# A helical minibinder at the surface of SarZ

The starting design was a 68-residue, three-helix minibinder directed at the HTH-type transcriptional regulator SarZ from Marvinbryantia.

Target sequence: MYSLQETICFKLMLIRDRVHEYAKPYFREIGITYGNYVTMLFLYENPGITQARLAELNHKDRNVIVQTIDKLEEKNYVKRVRAKHDRRAYTLYLTEQGEEVIRKYWNVVTDAEKNLSADISEEELTVFRSVIEKMCEEKEL

Starting binder sequence: SPELIARIAAGISRYSRNAEEMLPADAARQERATLRLIDELARRGNRDLARQFREVVQYLIEFARRQR

A model of the two together, with the target as the first chain:
């Protein structure tokens, strides 16, 4: 019998959650979540991005991004700079400490993925990546 | 009842994307809003689908709690 829990969408959510569980103890060392770290990765790739655009890229509610940025700013990982052409908007940057966190903890992300795929051949992973790319291709990314 | 199912799915999707980083009160509000829609689905006779949605929501709630 087909069920919601057997859908591709639910299975992908379980995969995501396994990565979060693997990463959790490492990010707890510095008082953030894996989700907070992912937000920082987007800033690392998109320095000077606005909060509104970051929320779009992260697929999160704008108020959640504001709360996350407040937390990361309090920890001195992120700084807000008022946008030159729109004084109502802030552009976002990692601080030097924030960039150090990106570099120091990247191995946690790669190790979580290796743990997930330890018994999967490189051939299977190559096909899987191709399938995922096709599924993502026509979305907001 | 396709509209109700779509609203439930949207609530689940929104919760899944945001819950880890929501303030606890905001997360609880979103949980209740989605569960109320699921209860309405059950009242309209879709009890099996409503049960399945409840199981998914309960999983998401427990997962979000563990991330804290």
């Amino acid at each position: 019998m087909y069920s919601l829990q057997e859908t591709i969408c639910f299975k992908l959510m379980l995969i995501r959650d396994r990565v979060h569980e693997y990463a959790k103890p490492y990010f707890r060392e510095i008082g953030i979540t894996y989700g907070n770290y992912v937000t920082m990765l987007f800033l690392y790739e998109n320095p000077g991005i606005t909060q509104a655009r970051l929320a779009e890229l992260n697929h999160k509610d704008r108020n959640v991004i504001v709360q996350t940025i407040d937390k990361l700013e309090e920890k001195n990982y992120v700084k807000r700079v008022r946008a030159k052409h729109d004084r109502r908007a802030y552009t976002l940057y990692l601080t030097e400490q924030g960039e150090e966190v990106i570099r120091k903890y990247w191995n946690v992300v790669t190790d979580a993925e290796k743990n997930l795929s330890a018994d999967i051949s490189e051939e299977e992973l190559t096909v899987f990546r191709s399938v995922i790319e096709k599924m993502c291709e026509e979305k907001e990314l | 009842s396709p509209e109700l199912i779509a609203r439930i799915a949207a609530g689940i999707s929104r919760y899944s994307r945001n819950a880890e980083e929501m303030l606890p009160a905001d997360a609880a509000r979103q949980e209740r809003a989605t569960l109320r829609l699921i209860d309405e689905l059950a009242r309209r006779g879709n009890r099996d689908l409503a049960r399945q949605f409840r199981e998914v929501v309960q999983y998401l709630i427990e997962f979000a709690r563990r991330q804290r």

All structures and effects were derived from computational predictions, and none was measured. The binder's first helix and the following loop made largely polar contacts around the target's Lys60 and Asp61, extending to Arg16, His20 and Asn36. Its third helix lay along the target's Leu4, Phe10, Met13 and Leu14 and continued past Asp17 toward Arg28. Each new design was compared with its parent, the best design up to that point.

## The edges of the interface and the second helix

The first design carried valine in place of Arg17 and leucine in place of Gln67, and its interface was predicted to bind worse. Binder Arg17 had packed against target His59 and hydrogen-bonded to its backbone, whereas valine only rested on Lys60. Leucine at binder position 67 exchanged a hydrogen bond to target Glu21 for packing on His20. Neither aliphatic side chain could form hydrogen bonds, which may explain the decline. The starting design remained the parent.

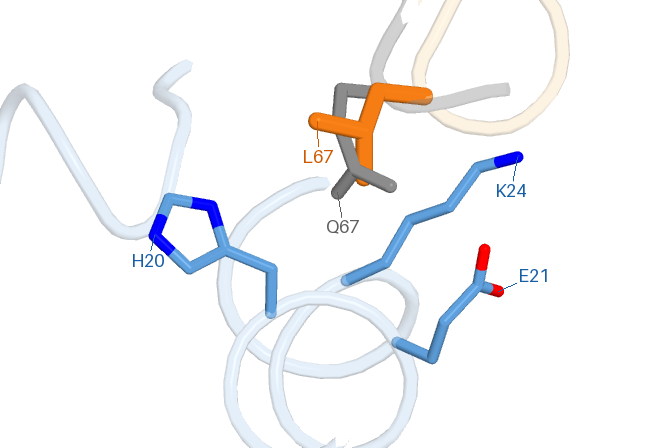
Leucine (orange) in place of binder Gln67 (gray), with target His20, Glu21 and Lys24 (blue). Throughout, dashed lines are the polar contacts of just the one model drawn; the discussion ignores those that don't recur across predictions.

With arginine in place of Gln30 and glutamate in place of Asp48, the next design was predicted to be a superior binder. Gln30, in the binder's second helix, had made no stable contact, but the longer, positively charged arginine formed a salt bridge with target Asp61. Binder position 48 stayed off the target, making arginine the likelier contributor. Elsewhere, binder Arg66 gained a salt bridge to target Asp17, while Gln67 lost its bond to target Glu21. Both replacements were carried forward.

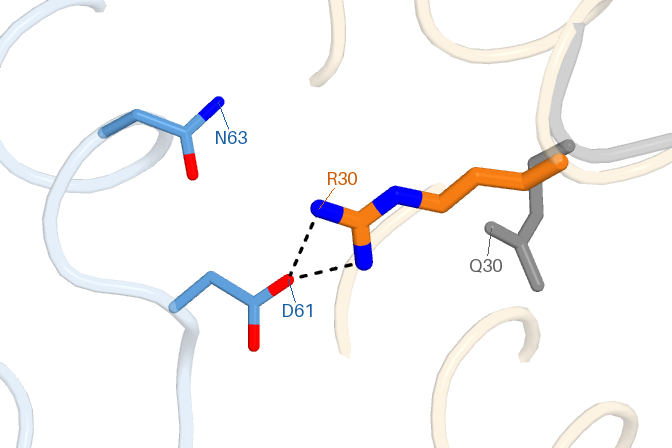
Arginine in place of binder Gln30, with target Asp61 and Asn63.

A design with leucine in place of Val57 and glycine in place of Ala64 outperformed the parent in predicted binding. Neither position held a steady contact with the target before or after. Binder Glu20 gained a salt bridge to target Lys60, and binder Asp26 a hydrogen bond to target Asn63. The effect was presumably indirect, perhaps a shift in helix packing. This design became the parent.

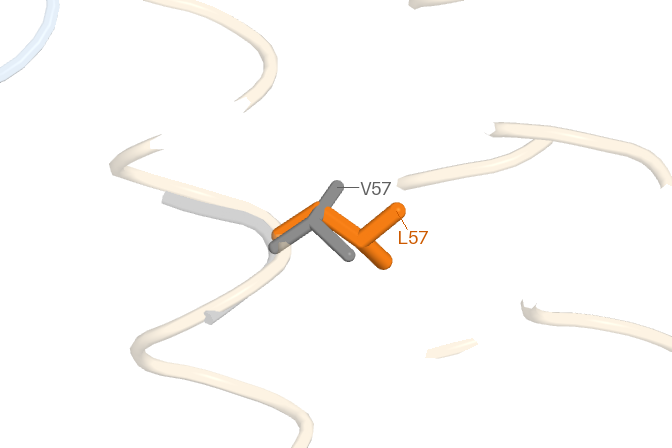
Leucine in place of binder Val57, with no target residue near enough to be drawn.

## The third helix and the polar loop

Isoleucine in place of both Leu49 and Phe63 caused a large loss of predicted affinity. Binder position 49 still packed on target Leu4. The ring of Phe63, however, had spanned target Arg16, Asp17 and His20, and the smaller, branched isoleucine reached only Asp17. Binder Ser16 also lost its hydrogen bonds to target Arg16. The pair was discarded, with reduced coverage by residue 63 the more plausible cause.

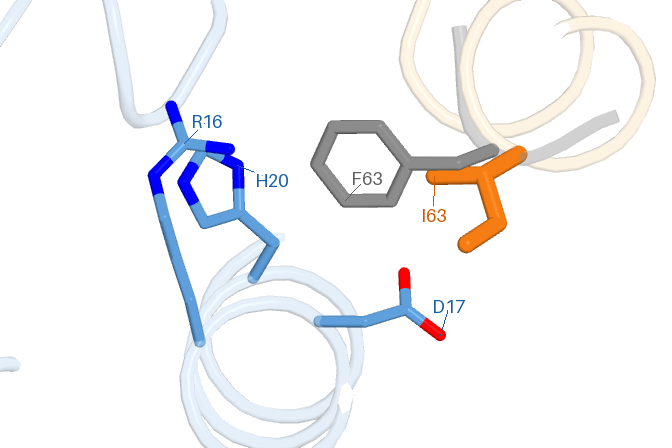
Isoleucine in place of binder Phe63, with target Arg16, Asp17 and His20.

With lysine in place of Asn18 and methionine in place of Glu21, the interface was computed to bind far worse, and the binder could not be placed reliably. In the parent, Asn18 had hydrogen-bonded to both the side chain and backbone of target Asp61. Binder Glu21 had paired with target Lys60 and bonded to Asn36 and Thr68. Lysine probably could not reproduce the short amide's geometry, and methionine offered no charge. Neither was kept.

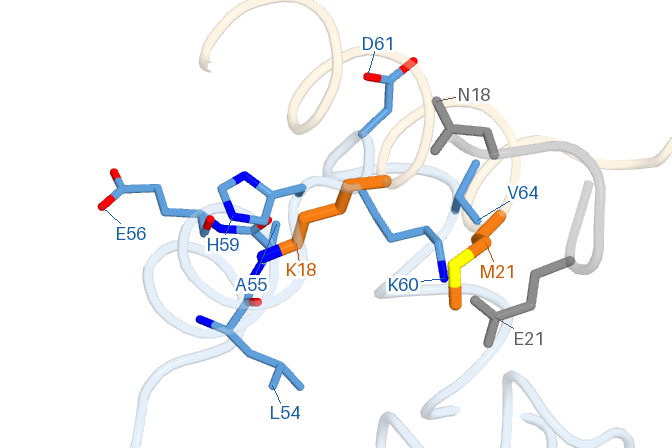
Lysine in place of binder Asn18 and methionine in place of Glu21, overlaid on the parent's pose near target His59, Lys60, Asp61 and Val64.

The next design combined glutamine in place of Met22, leucine in place of Gln52, arginine in place of Val56 and glutamate in place of Leu60. It was predicted to be a far inferior binder, with no dependable binding position. Binder Met22 had only grazed target Val64, but Gln52 had bonded to the backbone of target Leu4. Binder Val56 had packed on Leu4 and Phe10, and Leu60 on Met13. Placing charges against this hydrophobic strip was probably costly, although no replacement was isolated. The parent was retained.

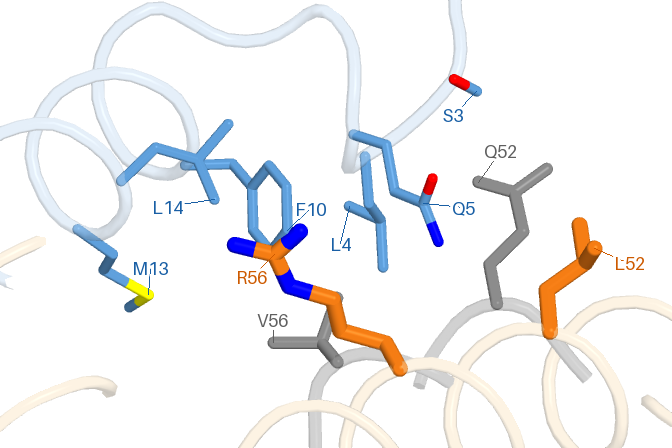
Arginine in place of binder Val56 and leucine in place of Gln52, overlaid on the parent's pose near target Leu4, Phe10 and Met13.

Predicted binding with aspartate in place of Glu20 and serine in place of Glu21 roughly paralleled that of the parent. Binder Asp20 preserved the hydrogen bond to target His20 and the salt bridge to Lys60, while the small serine only brushed its former partners. Binder Arg17 gained a salt bridge to target Asp61, and Arg30 a bond to Asn63, possibly in compensation. The loop could apparently spare one acid in this setting, but the design was not adopted.

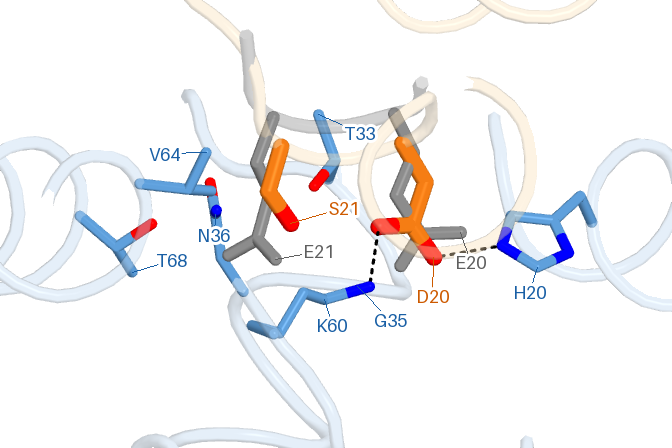
Aspartate in place of binder Glu20 and serine in place of Glu21, with target His20, Asn36, Lys60 and Thr68.

A design with alanine in place of Met22 and tyrosine in place of Phe63 lost much of its predicted affinity. Alanine, like methionine, made only glancing contact. Tyrosine still packed on target Arg16 and Asp17, but met His20 through a hydrogen bond instead of packing. Binder Arg17 lost its bond to target His59, and Glu20 its salt bridge to Lys60. The added hydroxyl may have shifted the binder, though these contacts did not clearly explain so large a drop. The pair was dropped.

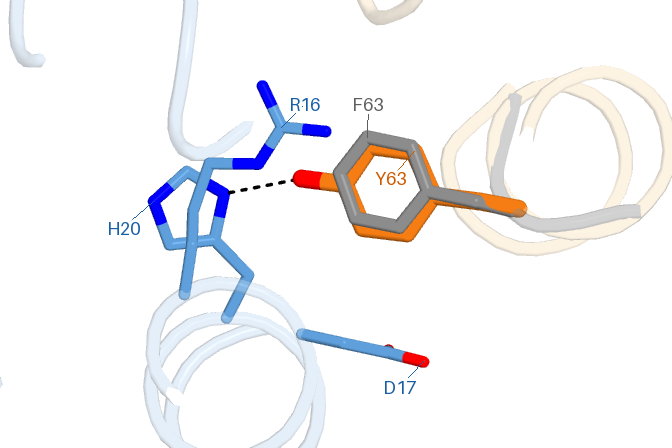
Tyrosine in place of binder Phe63, with target Arg16, Asp17 and His20.

For the design with valine in place of Glu21, asparagine in place of Leu23, phenylalanine in place of Leu49 and histidine in place of Gln52, the modelled interface bound far worse. Valine packed near target Lys60 without the glutamate's polar bonds, and asparagine exchanged packing on target Gln67 for a hydrogen bond. Phenylalanine lost hold of target Leu4, as did binder Phe53, and histidine lacked the bond to its backbone. Two separate patches thus seemed to have loosened, and the parent stood.

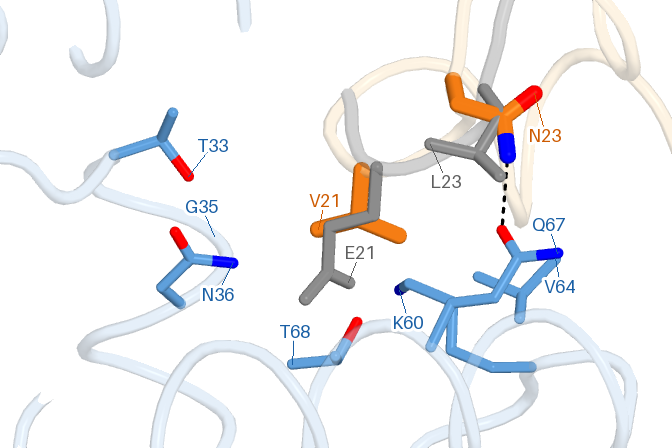
Valine in place of binder Glu21 and asparagine in place of Leu23, with target Asn36, Lys60, Val64 and Gln67.

With glutamate in place of Arg17, asparagine in place of Leu23, serine in place of Glu55 and valine in place of Tyr59, the binder was expected to prove inferior. Glutamate lost target His59 and bonded through the backbone to Lys60. Asparagine again bonded to target Gln67, and serine preserved the bond to Gln5. Binder Tyr59 had packed on target Phe10, Leu14 and Asp17 and hydrogen-bonded to Asp17 and the Met13 backbone, whereas valine touched only Phe10. Losing the large ring and its hydroxyl probably contributed. None of these replacements was retained.

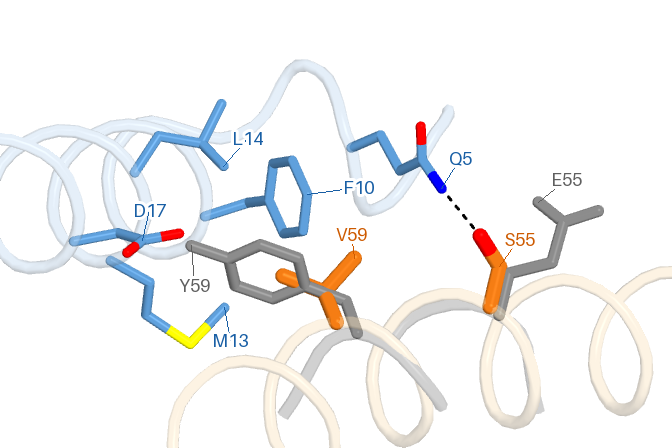
Valine in place of binder Tyr59 and serine in place of Glu55, with target Gln5, Phe10, Met13, Leu14 and Asp17.

## The surfaces around target Asp61 and His20

A design with tyrosine in place of Asn18, histidine in place of Phe53, leucine in place of Glu55 and aspartate in place of Phe63 greatly underperformed the parent in predicted binding. Its position on the target was uncertain. The replaced residues had engaged target Asp61, Leu4, Gln5 and the Arg16 to His20 patch, respectively. Tyrosine may have been too bulky, and aspartate may have been repelled by target Asp17, but their effects could not be separated. The design was set aside.

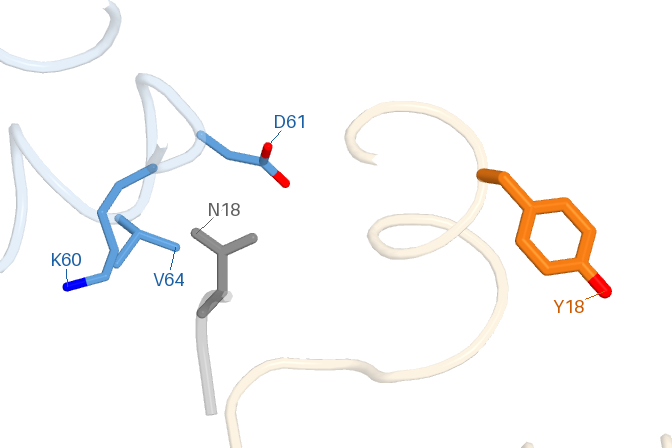
Tyrosine in place of binder Asn18, overlaid on the parent's pose near target Lys60, Asp61 and Val64.

With tyrosine in place of Arg14 and aspartate in place of Glu21, the binder lost predicted affinity. Tyrosine still packed on target Asp61 but could not form the arginine's salt bridge, and binder Asn18 also lost a hydrogen bond to that residue. Aspartate kept target Asn36 and Lys60, exchanging Gly35 and Thr68 for Val64. Weakened contact with Asp61 seemed the likelier cause, and the parent was unchanged.

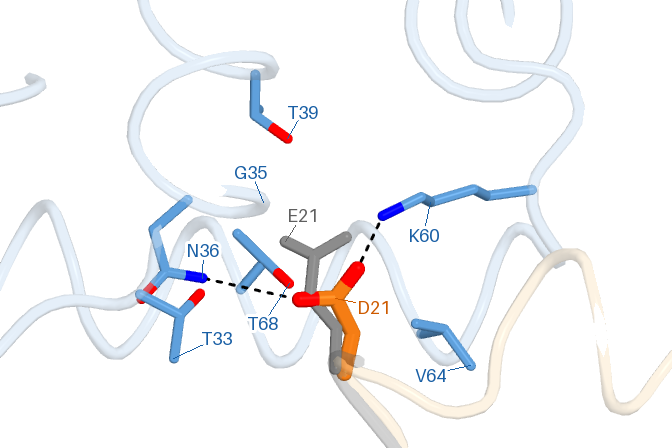
Aspartate in place of binder Glu21, with target Asn36, Lys60, Val64 and Thr68.

The interface with methionine in place of Phe63 and leucine in place of Gln67 was predicted to bind far worse. Methionine packed on target Asp17 and Glu21, leaving Arg16 and His20. Leucine packed on His20 and target Glu21 but lacked the glutamine's hydrogen bond to the latter, which was present in this parent. Binder Glu20 also lost its salt bridge to target Lys60. A flexible chain appeared to be a poor substitute for the flat ring, and neither replacement was kept.

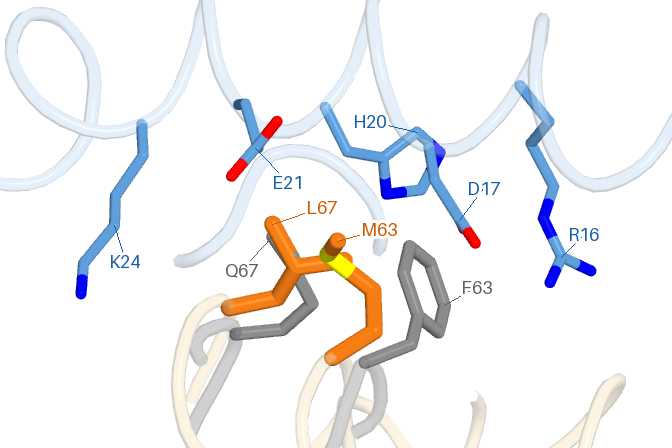
Methionine in place of binder Phe63 and leucine in place of Gln67, with target Arg16, Asp17, His20 and Glu21.

With tyrosine in place of Asn18 and threonine in place of Gln67, the design was computed to be a much inferior binder and had no reliable placement. Threonine was probably too short to reach target His20 and Glu21 as glutamine had. Every design replacing binder Asn18 had now lacked a trustworthy pose, suggesting that the site beside target Asp61 favored a compact amide, although other replacements were always present. The parent was kept.

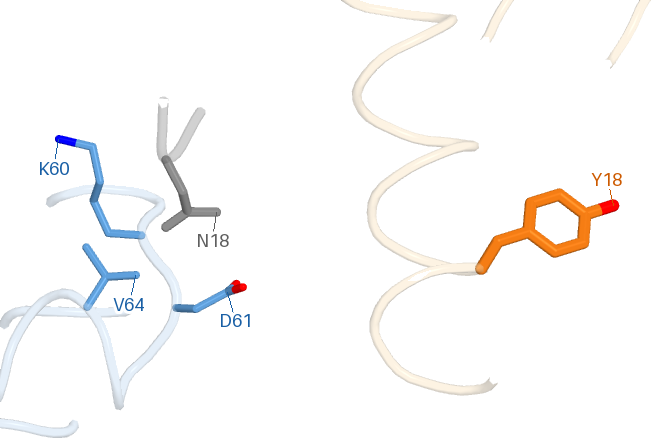
Tyrosine in place of binder Asn18, laid onto the parent's pose beside target Lys60, Asp61 and Val64.

## The contacts around target Lys60

Predicted binding with tyrosine in place of both Glu21 and Phe63 fell short of the parent's. Binder Tyr21 bonded to the backbone of target Gly35 and packed on Lys60 and Val64. Tyr63 kept the phenylalanine's packing and added hydrogen bonds to target Arg16 and His20. However, Lys60 lost its salt bridges to both binder positions 20 and 21, which may have outweighed those gains. The design was not carried forward.

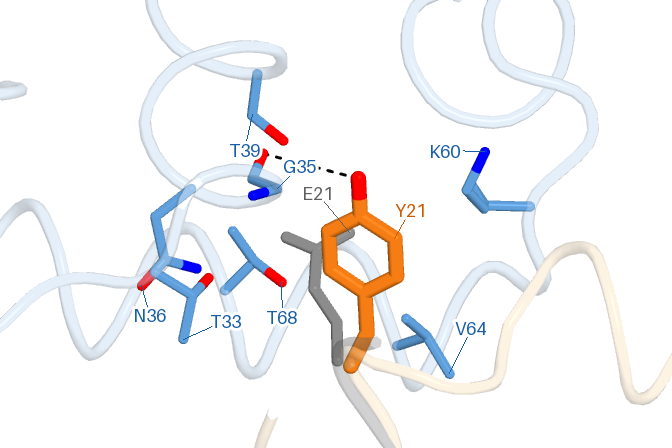
Tyrosine in place of binder Glu21, with target Gly35, Asn36, Lys60 and Val64.

Glutamine in place of Glu20, together with arginine in place of Leu60, sharply reduced predicted affinity. The neutral glutamine kept the hydrogen bond to target His20 but lost Gly35 and the Lys60 salt bridge. Arginine still packed on target Met13 and paired with Asp17, yet its charge lay close to that of target Arg16, which lost a hydrogen bond to binder Ser16. Either the missing acid or this repulsion could have been responsible, and both replacements were discarded.

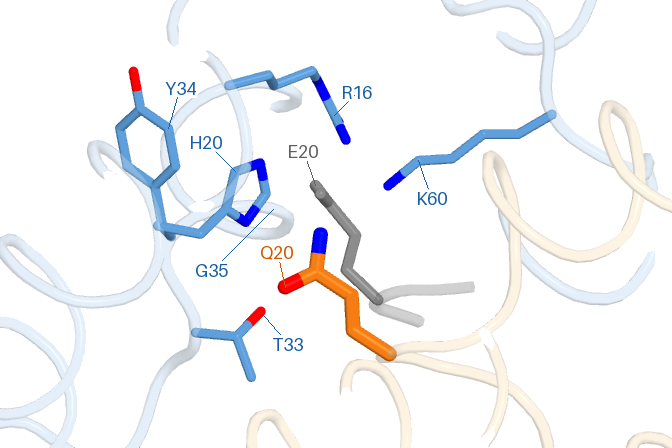
Glutamine in place of binder Glu20, with target His20, Gly35 and Lys60.

For the design with aspartate in place of Glu21, proline in place of Ala33, isoleucine in place of Thr34 and aspartate in place of Glu62, the interface was predicted to bind better. Binder Asp21 again kept target Asn36 and Lys60 and packed on Val64, while the other replaced positions made no steady contact. Binder Arg30 gained packing on target Asp61 and a hydrogen bond to Asn63, perhaps because replacements nearby adjusted the second helix. Since Asp21 had also appeared in a poorer design, it could not be credited alone. All of these replacements were kept.

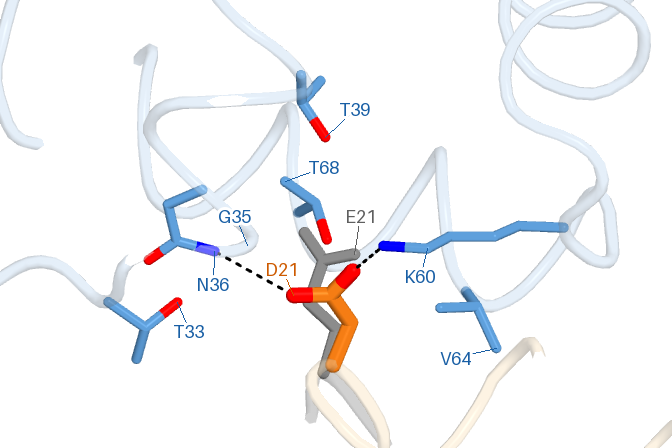
Aspartate in place of binder Glu21, with target Gly35, Asn36, Lys60 and Val64.

## What the predictions favored

This last design was the best overall, with a confidently modelled interface and far better predicted binding than the start. It carried Asp21, Arg30, Pro33, Ile34, Glu48, Leu57, Asp62 and Gly64, of which only Asp21 and Arg30 steadily contacted the target.

Final binder sequence: SPELIARIAAGISRYSRNAEDMLPADAARRERPILRLIDELARRGNRELARQFREVLQYLIDFGRRQR

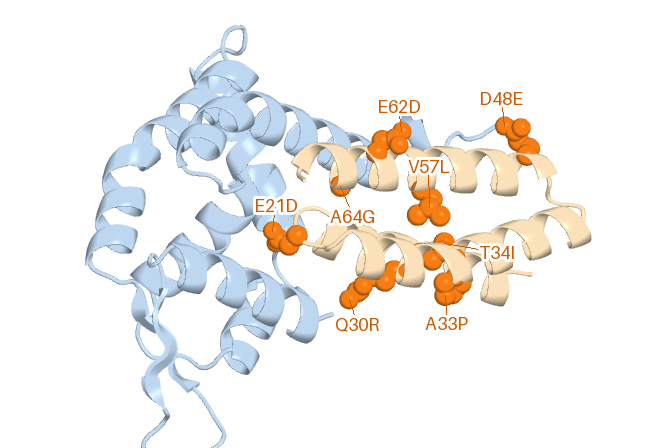
The final complex, with the target in pale blue, the binder in pale orange and side chains that differ from the start as orange spheres.

Because replacements were always made in groups, the preferences at individual positions remained inferences. Around target Asp61, the predictions favored arginines at binder positions 14 and 30 and a compact asparagine at 18, with Arg17 against target His59. Target Lys60 was best served by acids at binder positions 20 and 21, although serine at 21 was tolerated beside Asp20.

Along the target's Leu4, Phe10 and Met13, the predictions favored hydrophobic side chains at binder positions 49, 53, 56 and 60, with Gln52 bonding to the Leu4 backbone. Binder Tyr59 supplied both packing and hydrogen bonds, and phenylalanine at 63 covered target Arg16, Asp17 and His20. The changes to avoid were charged residues facing the hydrophobic strip, larger residues at binder position 18, smaller ones at 59, any of the tested substitutes for Phe63, and loss of the charges that paired with target Lys60 and Asp61.